Side-chain requirements for an antibody Fv against a Streptococcus sanguinis DUF1934 protein

The site on this DUF1934 domain-containing protein from Streptococcus sanguinis poses a problem of mixed chemistry. Acidic loop residues lie alongside aliphatic, aromatic and basic side chains, so a binder must cover nonpolar surface without leaving buried charges unpaired. All structures and binding outcomes described here are computational predictions, and none is an experimental measurement.

Target sequence: MAKIKIISLDDTDNIIIQIGDKKLEAMISVALYNLKEGEEYDAELTFYMFGDFKLQLAANERYDITHIENYSYAITGKMIDSETIDVGFSISSEWLADYSYLVGQYVTCKLDRLEVNFL

Starting Fv sequence: VH: EVQLVQSGAEVKKPGESLKISCKGSGYFGRNFYIGWVRQMPGKGLEWMGDINTYNSVTTYSEKFKVQVTISADKSISTAYLQWSSLKASDTAMYYCARIAFDYRYNTRTRLDYWGQGTLVTVSS VL: DIVMTQTPLSLSVTPGQPASISCRSSQSLLLSSGDTRLHWYLQKPGQSPQLLIYKVSNRASGVPDRFSGSGSGTDFTLKISRVEAEDVGVYYCSQGADPPFTFGQGTKVEIK

Predicted structure:
């Protein structure tokens, strides 16, 4: 879970959120209640992969999230458990399960679609 | 990429049952809507109803709610349109489409991605 | 149900010339949010419909800028600034403001 502010919301599943000093464009995957621009929420950040997923050791021990295109990002951070990478905030995904041997290490990957859940 | 792939064309006789499918892949969220649209030969488009593929909650046009059943199997990302007893007047092209959803007001808005269509021919 | 009325129902256009299609709704499509849920779909020969314009004037992804939409309330217009051969097909206006979703009758656009 991460504390986020909704910056932009329209009549699709597209959303722009603020988390810390970062603005991120993502897809809403689940929402159990109505959402409002400008309001703060506790939300789960996840990702989905359309193609093959690769998780690699990072060259540097740092946190980074860089927009590639659409909902796709390159991220670097610490794998803190078998489902979670910390990049200054937590991003969770079942695609990480095959890489549990990297827990405790700084890792890097490309994610195809950043997603947000409001539970 | 977003894809909605429908089952193949059907040739049926009056009184027979039929279930056609629409399988989604690509950019869909876990909580998304698939709608069904009928196009009779040489005619325009008619919204029949839709389903939320996550929880199977359905909505029907009044015209169609006693004529068809809309269902889903979320484990394979598939929505279905089903007749228990076809009539010759059911001869049409049937499209599935993803319905864009407005989370601000909990409302369905428009049909933003369409399947390729399933031609259903019902004749003696 | 909201009735959507298109004019003309058929349009024959010389390549390179403009085209204009009108759509009228039986009641306002403006929501309290400020959105006007009037959309345009194009069905090319032998193809499924595709979203062309949403919320009056927003082009869908990949739609050329020769397509433009305008209007408000109950009266709407789709314009093609210069018709090309690939633009032939049936154009439908549609409303997403009040269930059930309804469509205009369609306007068939063809090249002379």
């Amino acid at each position: 879970m991460a504390k986020i502010k909704i910056i932009s919301l329209d009549d699709t599943d597209n959303i722009i959120i603020q988390i810390g000093d970062k603005k991120l464009e993502a897809m809403i995957s689940v929402a159990l209640y109505n959402l409002k621009e400008g309001e703060e929420y506790d939300a789960e950040l996840t990702f989905y992969m359309f193609g093959d997923f690769k998780l690699q050791l990072a060259a540097n021990e740092r946190y980074d999230i860089t927009h590639i295109e659409n909902y796709s990002y390159a991220i670097t951070g610490k794998m803190i458990d078998s489902e979670t990478i910390d990049v200054g905030f937590s991003i969770s995904s079942e695609w990480l399960a095959d890489y549990s041997y990297l827990v405790g290490q700084y890792v890097t990957c490309k994610l195809d679609r950043l997603e947000v859940n409001f539970l | 990429e977003v894809q909605l792939v429908q089952s193949g064309a059907e040739v049926k006789k009056p009184g027979e049952s039929l279930k056609i499918s629409c399988k989604g892949s690509g950019y869909f969220g876990r909580n998304f809507y698939i709608g069904w649209v009928r196009q009779m030969p040489g005619k325009g488009l008619e919204w029949m109803g839709d389903i939320n593929t996550y929880n199977s909650v359905t909505t029907y046009s009044e015209k169609f709610k006693v004529q068809v059943t809309i269902s889903a199997d979320k484990s394979i990302s598939t929505a279905y349109l089903q007749w228990s007893s076809l009539k010759a007047s059911d001869t049409a092209m049937y499209y599935c489409a993803r319905i864009a959803f407005d989370y601000r007001y909990n409302t369905r808005t428009r049909l933003d991605y369409w399947g390729q269509g399933t031609l259903v021919t019902v004749s003696s | 149900d909201i009735v959507m009325t298109q004019t003309p129902l058929s349009l024959s256009v010389t390549p390179g010339q403009p085209a204009s299609i009108s759509c009228r709704s039986s009641q306002s499509l403006l929501l309290s949010s400020g959105d006007t849920r009037l959309h345009w779909y194009l069905q090319k020969p032998g193809q499924s419909p595709q979203l062309l314009i949403y919320k009056v004037s927003n082009r869908a992804s990949g739609v050329p800028d020769r397509f433009s939409g305008s209007g408000s309330g109950t009266d709407f217009t789709l314009k093609i600034s210069r018709v090309e051969a690939e633009d032939v097909g049936v154009y439908y206006c549609s409303q997403g403001a009040d269930p059930p979703f309804t469509f205009g009758q369609g306007t068939k656009v063809e090249i002379k």

Residues are numbered sequentially along each chain. Initially, heavy-chain CDR-H1 meets target S29, F50, E94 and R113, while CDR-H3 covers the acidic loop around target D11 and a neighbouring hydrophobic patch. Each variant is made from and compared with the template, meaning the best design so far.

(1) Heavy-chain Y103G gives a much poorer predicted binder. In the template, this CDR-H3 tyrosine rests against target D13, I28, A31 and L35 and shares a backbone hydrogen bond with L35. With glycine, the Fv cannot be placed reliably on the target. Loss of the ring and added loop flexibility probably both contribute.

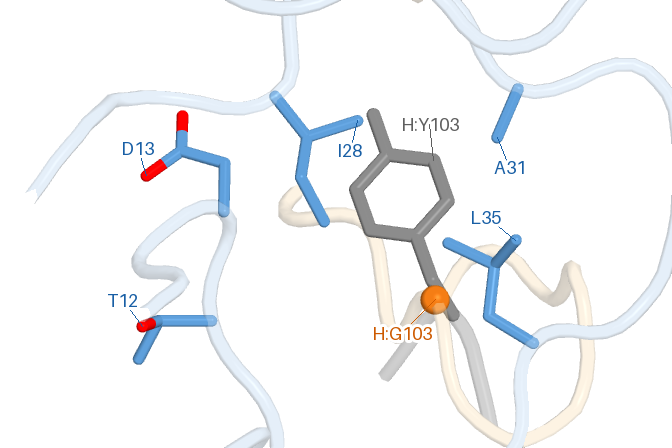
Heavy-chain Y103G, with the old side chain in gray, the new residue in orange and target T12, D13, I28, A31 and L35 in blue. Throughout, dashed lines are the polar contacts of just the one model drawn; the text goes by what most predictions agree on, which may be fewer bonds.

(2) Heavy-chain N31R with N106M gives a better predicted binder, which becomes the template. In CDR-H1, position 31 trades a backbone hydrogen bond with target S29 for a salt bridge to D13 and contact with M27. In CDR-H3, methionine lies against target Y33 and N34, where asparagine only grazes N34. The heavy-chain G26 backbone also gains a hydrogen bond to target Y48. Either mutation could account for the improvement.

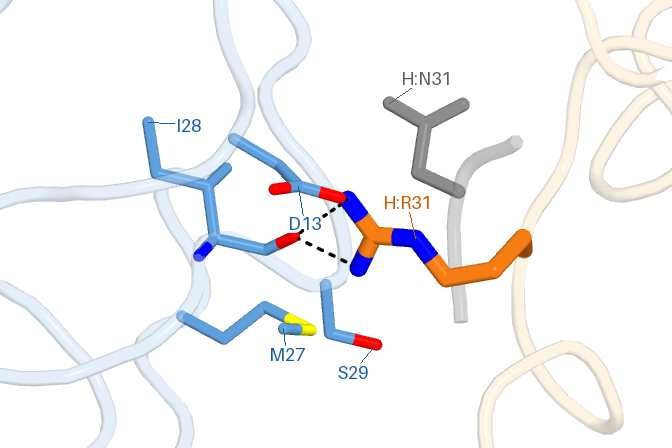
Heavy-chain N31R near target D13, M27, I28 and S29, with the old binder superposed on the new pose.

(3) With heavy-chain Y27A, the Fv is a better predicted binder, and the mutation is kept. This CDR-H1 residue retains its backbone hydrogen bond to target R113, while its contact shifts from target M27 to F50. The heavy-chain G29 backbone now bonds to target R113 too, suggesting that a smaller side chain lets the loop settle more favourably.

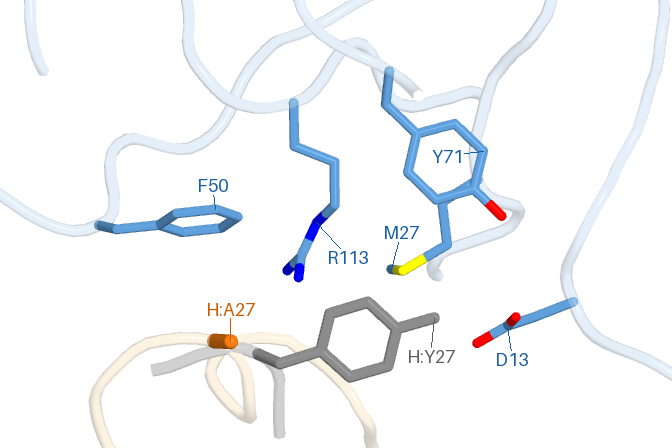
Heavy-chain Y27A with target D13, M27, F50, Y71 and R113.

(4) Heavy-chain G29V yields a better predicted binder and is carried forward. Valine preserves the backbone hydrogen bond to target R113 and adds contact with target Y48, although heavy-chain A27 loses touch with target F50. The branched side chain plausibly covers aromatic surface that glycine cannot, and may also stiffen CDR-H1.

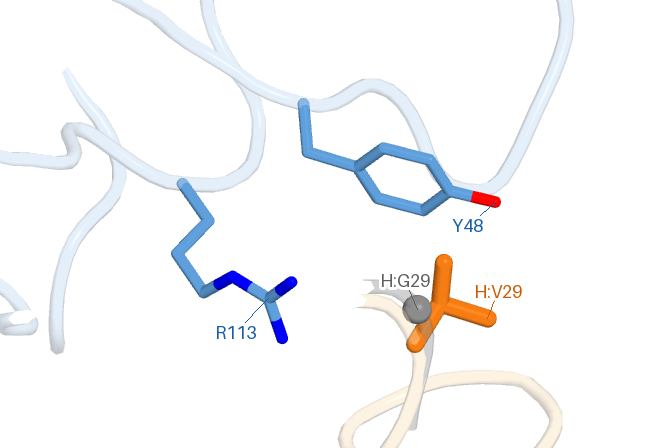
Heavy-chain G29V beside target Y48 and R113.

(5) The heavy-chain Y105T variant is a poorer predicted binder. Both residues merely brush target N34 from CDR-H3, so local contacts do not explain the result. The cost may arise in CDR-H1, where heavy-chain R30 loses hydrogen bonds to target S29 and F47 and approaches the like charge of target R113. Heavy-chain F32 also parts from target V30.

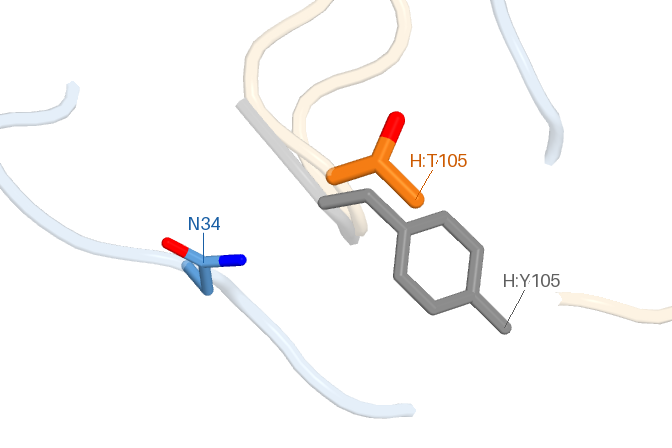
Heavy-chain Y105T beside target N34.

(6) Heavy-chain R110Y makes the Fv a far poorer predicted binder. The CDR-H3 arginine forms a salt bridge with target D11, whereas tyrosine finds no consistent partner. Heavy-chain R104 gains contact with that aspartate, but heavy-chain V29 and R30 lose some of their interactions. The acidic loop appears to need a countercharge here.

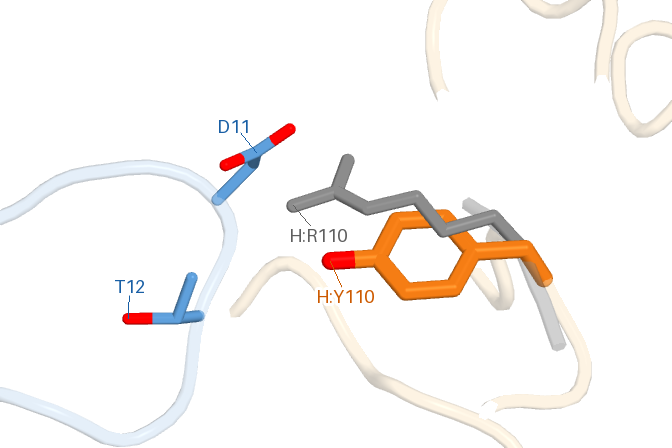
Heavy-chain R110Y with target D11 and T12.

(7) Heavy-chain R110S is likewise a far poorer predicted binder. The salt bridge to target D11 disappears with nothing in its place, and heavy-chain R30 loses contact with target Y48. Since small and large neutral residues both fare badly, charge probably matters more than size.

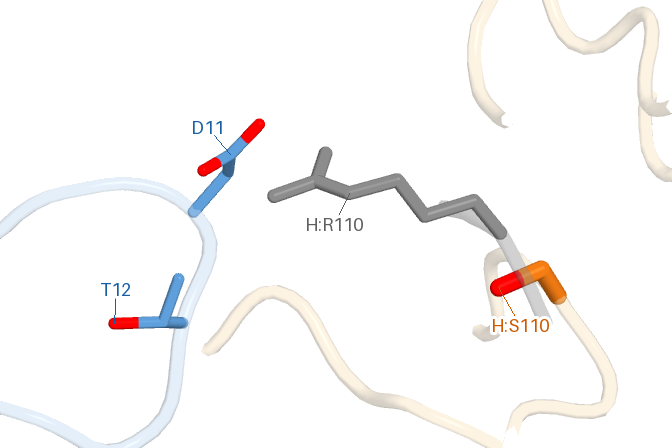
Heavy-chain R110S with target D11 and T12.

(8) Heavy-chain R30K with M106N produces a much poorer predicted binder. Heavy-chain R30 forms salt bridges with target E94 and E115, lies against Y48, and hydrogen bonds to S29 and the F47 backbone. Lysine, despite its equal charge, only skims target S29, V30 and N117. Asparagine at 106 gives up target Y33 and scarcely reaches N34, while heavy-chain R104 loses its backbone hydrogen bond to target N34. This variant cannot separate the two mutations' effects.

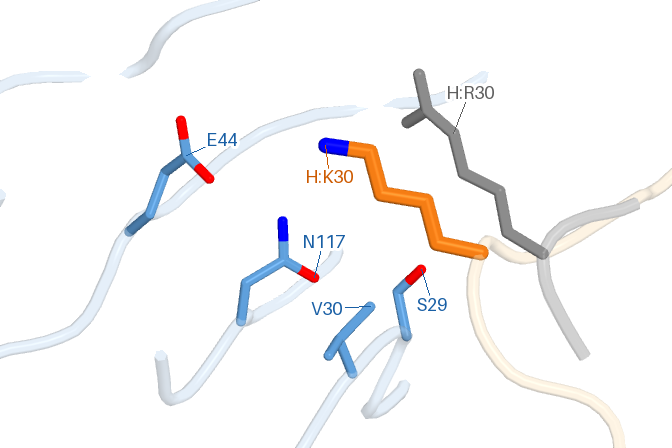
Heavy-chain R30K near target S29, V30, E44 and N117, with the old binder superposed on the new pose.

(9) Heavy-chain A27Y, which restores the starting residue, gives a much poorer predicted binder. Tyrosine keeps the backbone bond to target R113 and adds contact with F50, but heavy-chain R30 loses its interactions with target F47 and Y48. As variant 3 suggests, bulk here may compromise the fit of the surrounding loop.

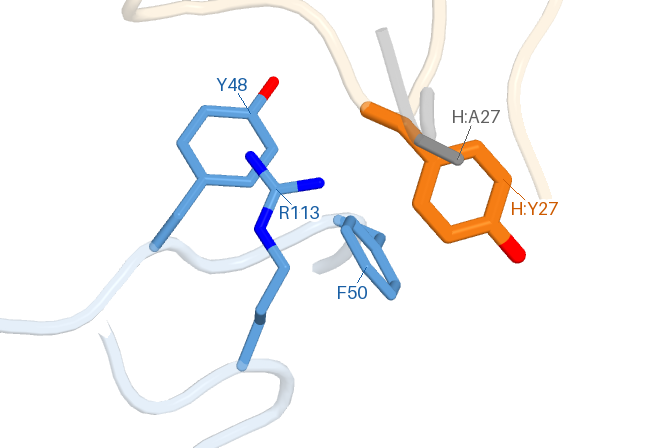
Heavy-chain A27Y with target Y48, F50 and R113.

(10) The variant combining heavy-chain R30T and R104H is a far poorer predicted binder. In the template, heavy-chain R104 lies along target L9 and D10 and bonds through its backbone to N34, while heavy-chain R30 pairs with target E94 and E115. No dependable binding geometry emerges for the variant. Removing positive charge opposite an acidic surface is a plausible cause, but neither mutation can be singled out.

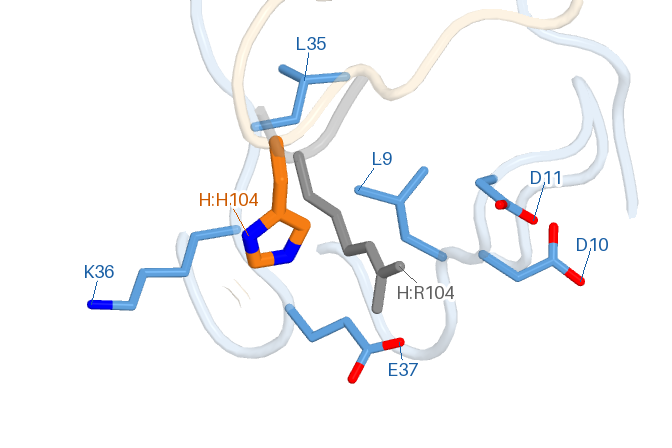
Heavy-chain R104H with target L9, D10, D11, L35, K36 and E37.

(11) Heavy-chain F101H results in a much poorer predicted binder. This CDR-H3 phenylalanine makes only marginal contact with target D11, T12 and D13, and histidine with the first two, which explains little. Elsewhere, heavy-chain R30 and R104 lose backbone hydrogen bonds, although heavy-chain Y54 and M106 gain contact with target L119 and A31, respectively. Phenylalanine may support the loop's shape in a way that the more polar histidine cannot.

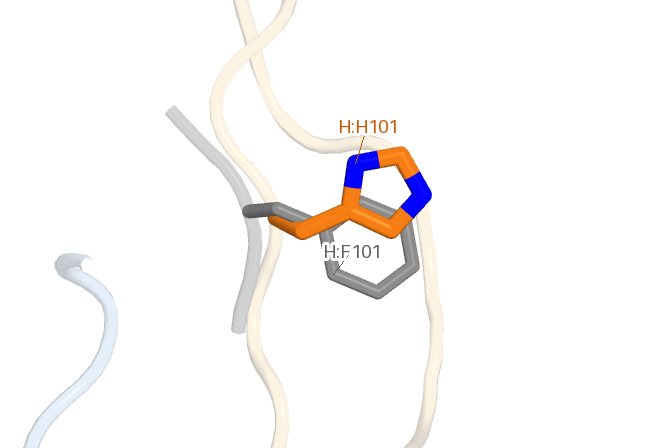
Heavy-chain F101H, with no target residue near enough to be drawn.

(12) With heavy-chain M106N alone, the Fv is a far poorer predicted binder. Close contact with target Y33 and N34 dwindles to a light touch on N34, and heavy-chain V29 and R30 lose interactions as well. This isolates a contribution from methionine, probably through its long nonpolar side chain. It also means that the loss in variant 8 need not come from R30K.

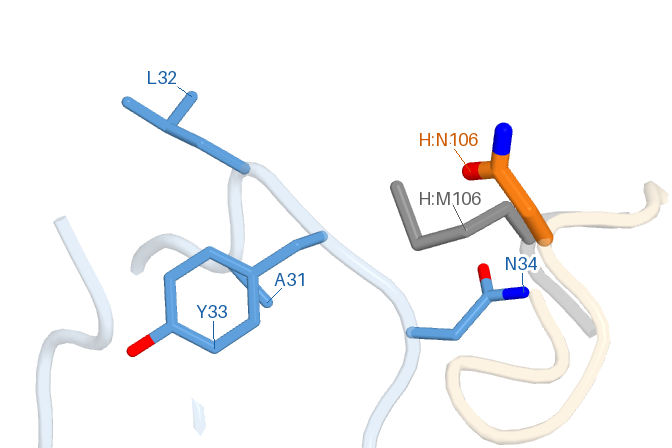
Heavy-chain M106N beside target A31, L32, Y33 and N34.

(13) Heavy-chain M106R gives a poorer predicted binder. Arginine maintains contact with target Y33 and N34 and adds hydrogen bonds to the target backbone at A31 and Y33, but heavy-chain R104 loses its bond to target N34. The penalty is smaller than with asparagine, suggesting that length helps while nonpolar character remains preferable.

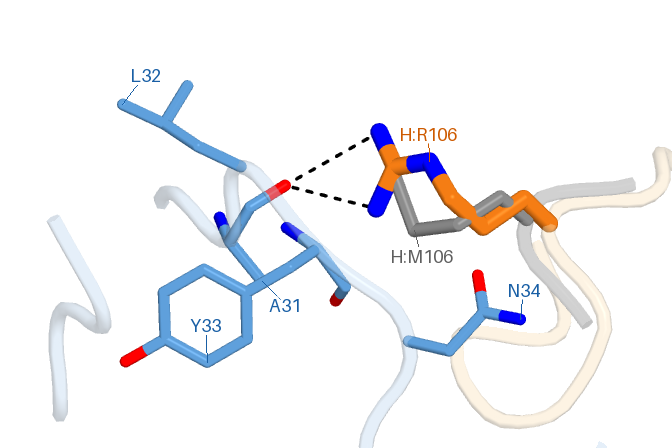
Heavy-chain M106R beside target A31, L32, Y33 and N34.

(14) The heavy-chain D102R variant is a much poorer predicted binder. The CDR-H3 aspartate sits against target D11, so reversing its charge might seem helpful, yet arginine leaves the complex without a reliable arrangement. The contacts do not explain this, although crowding or altered loop shape is possible.

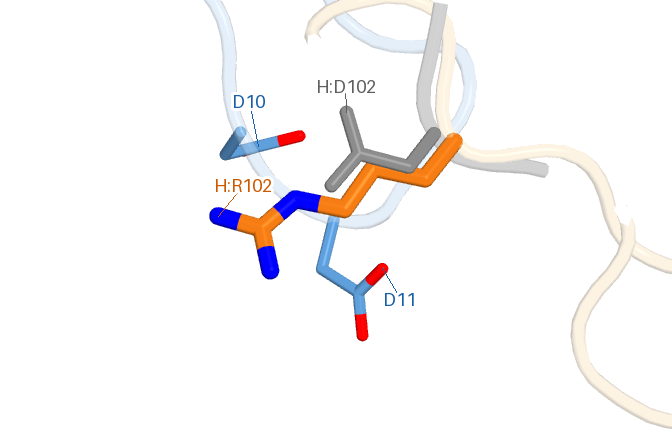
Heavy-chain D102R with target D10 and D11.

The best design overall is variant 4, carrying heavy-chain Y27A, G29V, N31R and N106M. It is a much better predicted binder than the starting Fv, and its interface is modelled with confidence.

Final Fv sequence: VH: EVQLVQSGAEVKKPGESLKISCKGSGAFVRRFYIGWVRQMPGKGLEWMGDINTYNSVTTYSEKFKVQVTISADKSISTAYLQWSSLKASDTAMYYCARIAFDYRYMTRTRLDYWGQGTLVTVSS VL: DIVMTQTPLSLSVTPGQPASISCRSSQSLLLSSGDTRLHWYLQKPGQSPQLLIYKVSNRASGVPDRFSGSGSGTDFTLKISRVEAEDVGVYYCSQGADPPFTFGQGTKVEIK

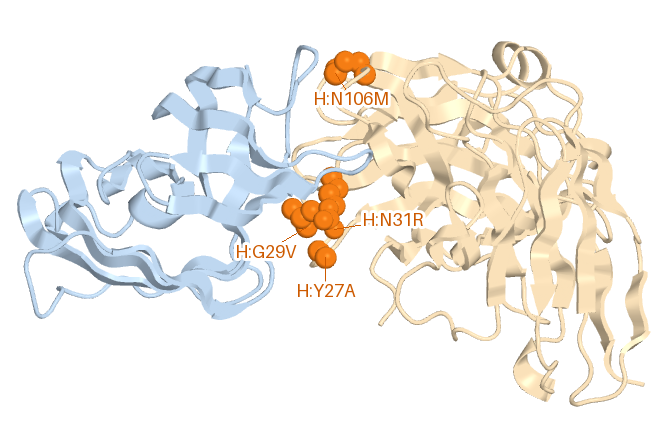
The final complex, with the target in pale blue, the binder in pale orange and side chains that differ from the start as orange spheres.

The predictions favour positive charge around the target's acidic residues. Heavy-chain R110 and light-chain K55 pair with target D11, heavy-chain R31 and R98 with target D13, and heavy-chain R30 with target E94 and E115. Of these, only heavy-chain R110 is tested alone. For the nonpolar surface, they favour heavy-chain tyrosine at 103 over target I28, A31 and L35, methionine at 106 against target Y33, and valine at 29 against target Y48. A small residue at heavy-chain 27 suits the stretch of backbone that bonds to target R113.

In the heavy chain, the predictions disfavour neutral residues at 110, glycine at 103, a bulky ring at 27 and polar replacements at 106. They also favour retaining heavy-chain F101, D102 and Y105, where sparse contact or an apparent charge mismatch does not mean that a residue is free to change.